# Mutating a minibinder against a Sporocytophaga response regulatory domain-containing protein

Target: MKMNCVLLVDDDRVSNFITEKVLNGMGVTSMVTTAYDGKKGLDYIKYQCTDDLGTCPDLILLDINMPLIDGREFVDRYHKIPRQKESVIVVLSATELPDAEKAELRNAGVSEFLVKPLNADKINDIVQKYFVLEE

Starting binder: MTIAEARAFFEYFENDDDPDIEEYREILEDILERVGIDYSEIRGDSSTLEEFYEFAREIQDRVIKKLQ

All structures and outcomes here come from computational prediction, and none has been confirmed by experiment.

## Aspartate 30 to isoleucine

Q: What happens when binder aspartate 30 becomes isoleucine?

A: The calculation favors it. On helix 2, Asp30 only grazes the target's Arg13, whereas Ile30 packs against both Arg13 and Val14. Binder Arg34 also gains Val14, while Met1 slips off it. A branched hydrocarbon probably suits valine and arginine's nonpolar stem better than a short acid does. This mutant becomes the reference.

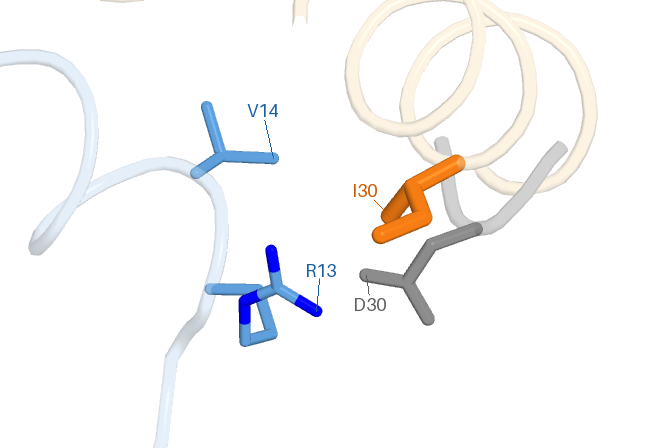
Aspartate 30 to isoleucine, with the old side chain gray, the new one orange, and target Arg13 and Val14 blue. These views use one predicted model apiece and draw its polar contacts as dashes; the description keeps to bonds found in a majority of the models.

## Alanine 4 to proline, glutamate 5 to leucine, aspartate 16 to asparagine

Q: How does the binder fare with these mutations together?

A: The prediction hardly moves, so the reference stays. In helix 1, Pro4 keeps alanine's contact with target Pro117. Leu5 trades Pro117 for Val14 and removes a negative charge near target Asp12. In a loop, Asn16 gives up the salt bridge to target Lys21. Gains and losses may cancel.

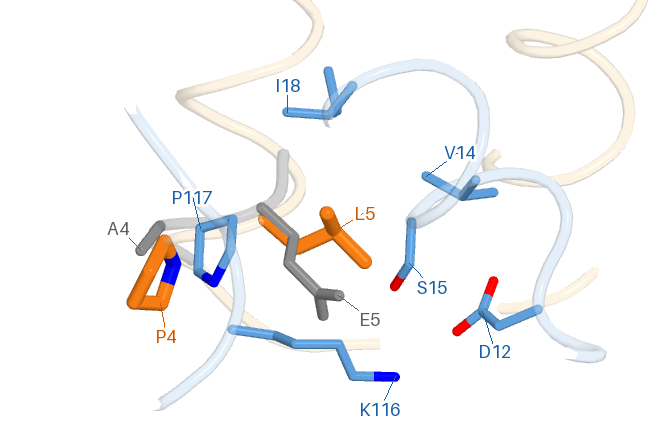
Glutamate 5 to leucine and alanine 4 to proline, near target Asp12, Val14 and Pro117.

## Glutamate 50 to serine

Q: Does binder glutamate 50 to serine matter?

A: No real effect is expected. Neither side chain at this helix 3 position makes lasting contact with the target, and Glu50 stays.

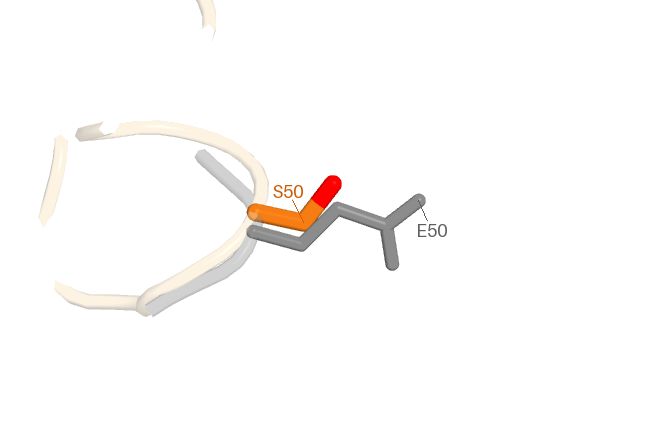
Glutamate 50 to serine, with no target residue close enough to show.

## Isoleucine 27 to proline, isoleucine 30 to leucine, arginine 34 to lysine

Q: What comes of these mutations along binder helix 2?

A: They are expected to hurt, and are dropped. All three positions lose target Val14. Pro27 also loses Arg13, retaining only Phe17; Leu30 still leans on Arg13, and Lys34 preserves the salt bridge to Asp12. Binder Met1 regains Val14 and Glu5 hydrogen-bonds to target Ser15. Thinner packing and proline's tendency to distort helices are plausible causes, but no single mutation can be blamed.

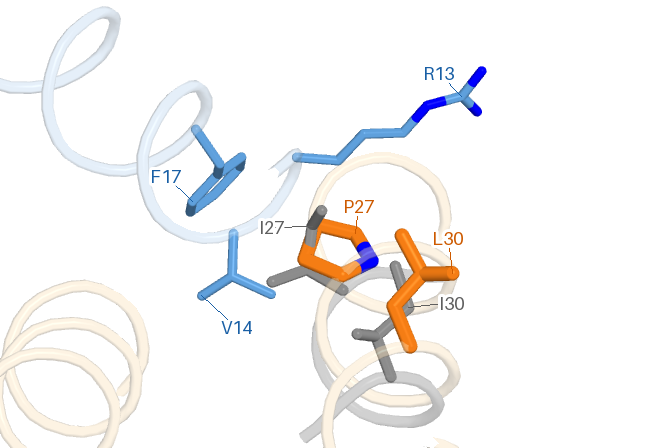
Isoleucine 27 to proline and isoleucine 30 to leucine, beside target Arg13, Val14 and Phe17.

## Glutamate 26 to aspartate

Q: What if binder glutamate 26 shortens to aspartate?

A: The calculation is indifferent. Glu26, on helix 2, forms a salt bridge with target Arg13 that the shorter acid cannot maintain. That pairing seems to contribute little. The reference is unchanged.

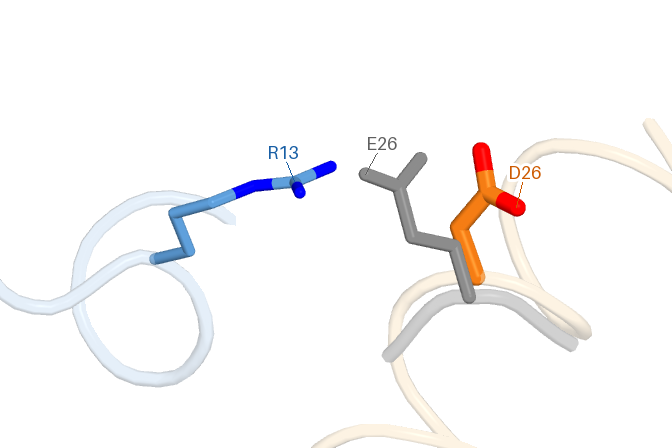
Glutamate 26 to aspartate, beside target Arg13.

## Methionine 1 to tyrosine, threonine 2 to lysine, glutamate 5 to methionine

Q: How do these mutations at the binder's N-terminus turn out?

A: The set is disfavored by the calculation and discarded. Tyr1, replacing a methionine that just brushes target Val14, hydrogen-bonds to Asp12 and Lys116 and packs against Ala94 and Lys116. Lys2 loses threonine's faint touch on target Pro117. Met5 keeps Pro117 and adds Val14, Ser15 and Ile18. These richer contacts do not explain the result.

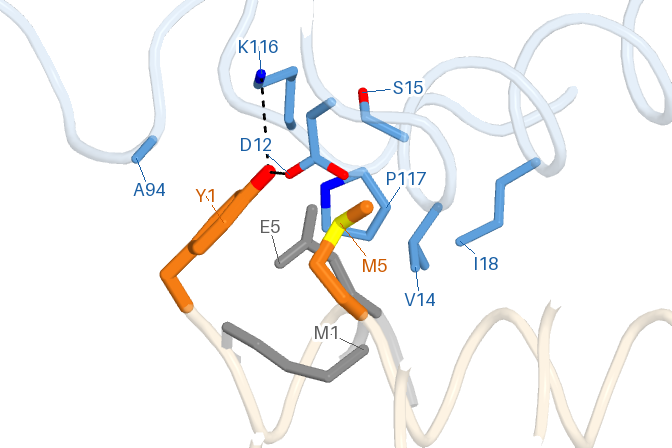
Glutamate 5 to methionine and methionine 1 to tyrosine, near target Asp12, Val14, Lys116 and Pro117.

## Glutamate 11 to aspartate

Q: Does binder glutamate 11 to aspartate make a difference?

A: The predicted outcome is much the same. Although on helix 1, neither acid engages the target consistently. Glu11 remains.

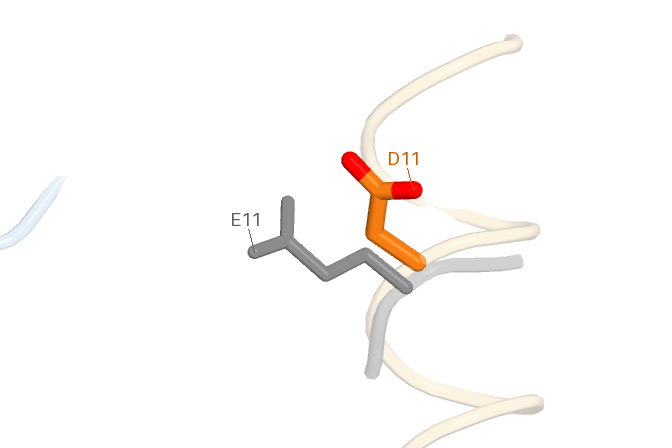
Glutamate 11 to aspartate, with no target residue nearby.

## Glutamate 23 to aspartate

Q: And binder glutamate 23 to aspartate, on helix 2?

A: This is expected neither to help nor to hurt. Glu23 lies against target Phe17 and pairs with Lys21, while Asp23 merely skims Phe17. This salt bridge also looks dispensable, though the reference keeps it.

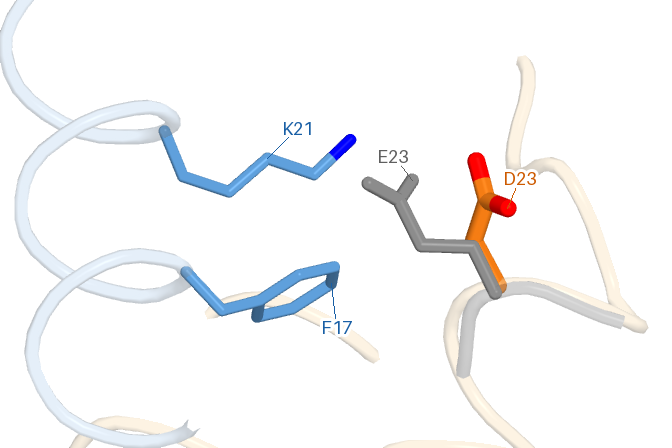
Glutamate 23 to aspartate, beside target Phe17 and Lys21.

## Alanine 4 to asparagine, glutamate 23 to asparagine, glutamate 26 to aspartate

Q: What does this combination do to the binder?

A: The calculation disfavors it, and the reference stands. Asn4 still meets target Pro117. Asn23 exchanges Phe17 and Lys21 for a hydrogen bond to target Arg13, with which Asp26 no longer pairs. Binder Ile30 also loses Val14. Since Asp26 alone is neutral, the cost may come from the asparagines or from accumulated losses.

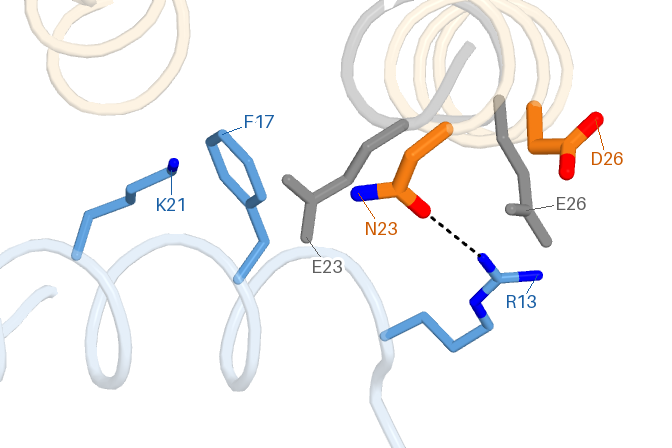
Glutamate 23 to asparagine and glutamate 26 to aspartate, with target Arg13, Phe17 and Lys21.

## Tyrosine 24 to glutamate

Q: What follows from binder tyrosine 24 to glutamate?

A: It is expected to hurt badly, so Tyr24 stays. From helix 2, the tyrosine packs against target Phe17 and Lys21; glutamate holds only Phe17. Binder Phe9 gains target Ile18, but Ala4 loses Pro117, Ala8 loses Ile18, and Glu23 loses its bridge to Lys21. The broad ring may help seat both helices.

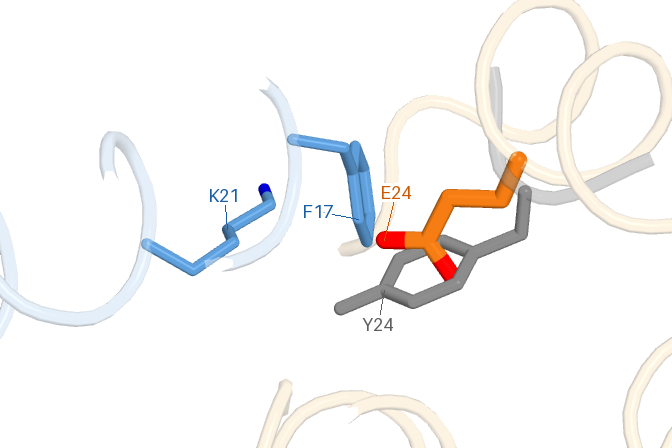
Tyrosine 24 to glutamate, beside target Phe17 and Lys21.

## Glutamate 26 to alanine

Q: What about binder glutamate 26 to alanine?

A: The calculation has no clear preference, and Glu26 is retained. Alanine removes the charge and scarcely reaches target Arg13. As with aspartate, losing this salt bridge appears to cost little.

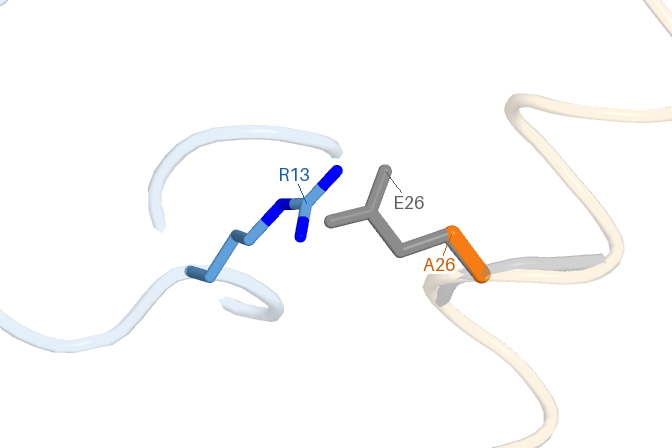
Glutamate 26 to alanine, beside target Arg13.

## Isoleucine 31 to alanine

Q: How does binder isoleucine 31 to alanine fare?

A: It is strongly disfavored by the calculation and is dropped. Ile31, on helix 2, packs against target Val14. With alanine, the binder cannot be placed reliably, so its new contacts are unknown. Isoleucine's bulk may support the interface, the binder's own fold, or both.

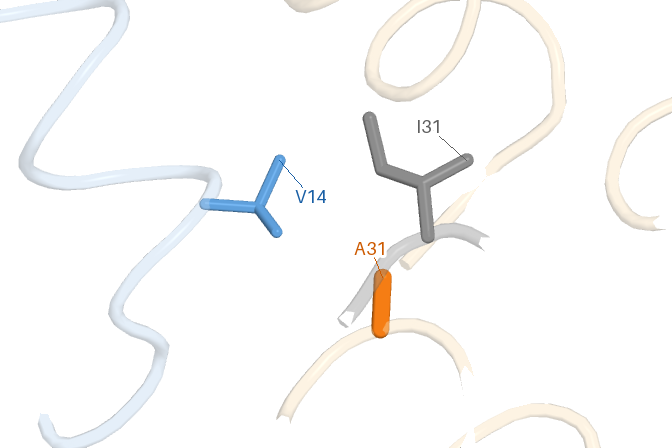
Isoleucine 31 to alanine, beside target Val14.

## Tyrosine 24 to arginine

Q: What happens with binder tyrosine 24 to arginine?

A: This is expected to hurt, and Tyr24 is kept. Arg24 still contacts target Phe17 but brings a positive charge near Lys21. Binder Glu23 loses both those partners and Ile30 loses Val14, although Phe9 gains Ile18. Since either charge is disfavored here, the missing ring is a likelier common cause than repulsion.

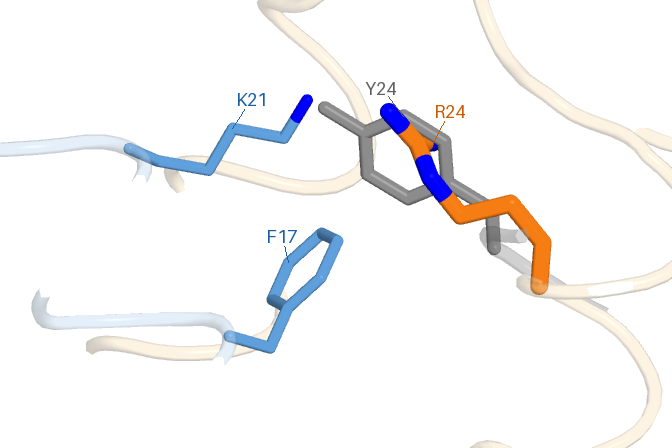
Tyrosine 24 to arginine, beside target Phe17 and Lys21.

## Tyrosine 12 to leucine

Q: What does binder tyrosine 12 to leucine do on helix 1?

A: It is expected to help. Tyr12 rests on target Lys21 and Val22, whereas Leu12 keeps Lys21 and swaps Val22 for Ile18. The compact hydrophobic side chain may fit this part of the target helix more snugly. This mutant, which also carries Ile30, is the new reference.

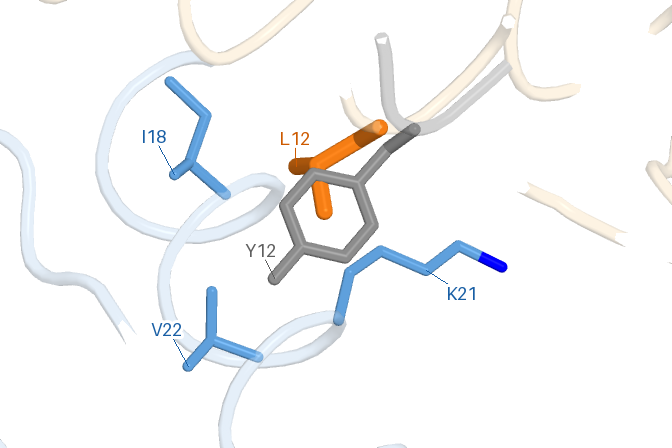
Tyrosine 12 to leucine, with target Ile18, Lys21 and Val22.

## Arginine 62 to lysine

Q: Does binder arginine 62 to lysine shift anything?

A: The prediction is essentially level. The charge is conserved, and this helix 3 position has no persistent target partner either way. Arg62 stays.

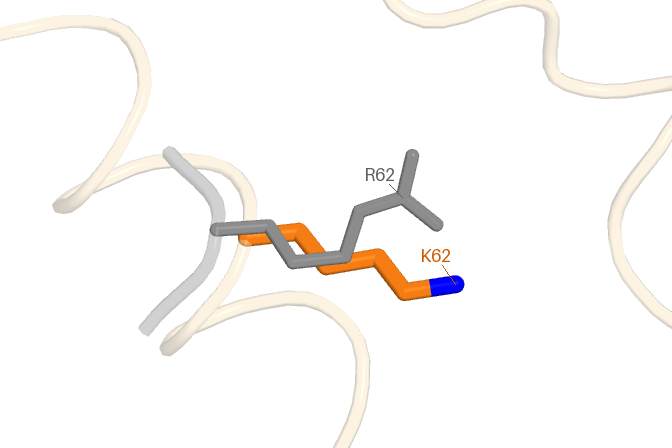
Arginine 62 to lysine, with no target residue in range.

## Threonine 2 to serine, phenylalanine 13 to leucine, isoleucine 59 to glutamine

Q: What is the joint effect of these binder mutations?

A: They are favored by the calculation, and all are carried forward. They sit in the N-terminal loop, helix 1 and helix 3, respectively, and none holds a steady target contact before or after. Contacts therefore offer no explanation. An effect on the binder's shape is possible, but no mutation can be singled out.

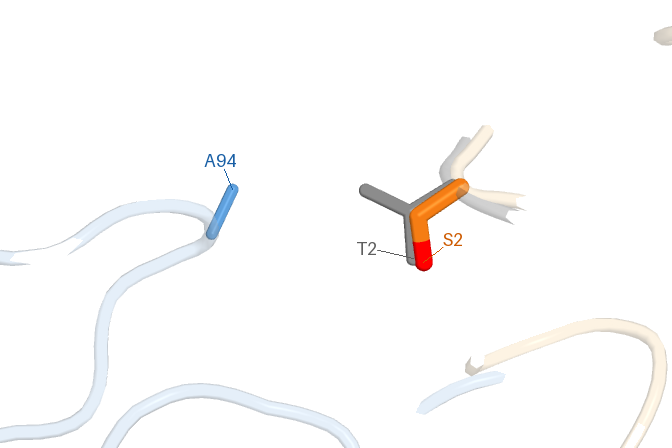
Threonine 2 to serine, with target Ala94.

## What the predictions favor for this target

The best design carries Ser2, Leu12, Leu13, Ile30 and Gln59. The calculation strongly favors it over the starting binder and predicts its interface with confidence.

Final binder: MSIAEARAFFELLENDDDPDIEEYREILEIILERVGIDYSEIRGDSSTLEEFYEFAREQQDRVIKKLQ

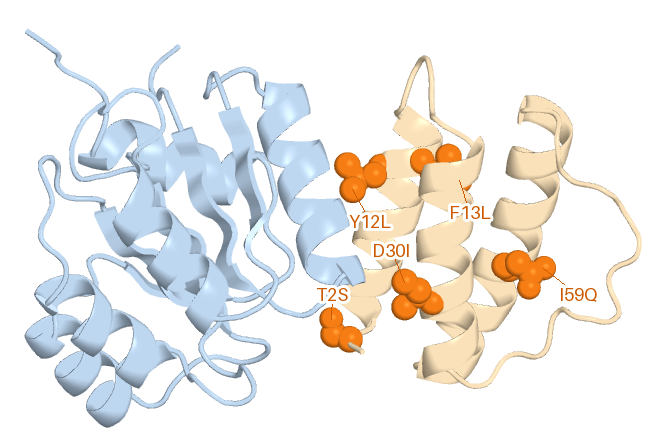
The final complex, with the target pale blue, the binder pale orange, and side chains changed from the start as orange spheres.

The predictions favor hydrophobic packing along the target helix bearing Val14, Phe17 and Ile18. On binder helix 2, that means isoleucines at 27, 30 and 31 around target Val14, and an aromatic ring at 24 against Phe17 and Lys21. On helix 1, leucine at 12 is preferred to tyrosine. Binder Phe9 meets target Phe17, and Ala4 and Ala8 meet Pro117, though these positions are never tested alone.

The salt bridges from binder Glu23 and Glu26 look individually expendable. Binder Arg34 pairs with target Asp12, but its contribution is not isolated.

The calculation argues against charge at binder position 24, shrinking position 31, and the proline-containing helix 2 combination that uncovers target Val14. Extra contacts from the binder's N-terminus are no assurance of better predicted binding.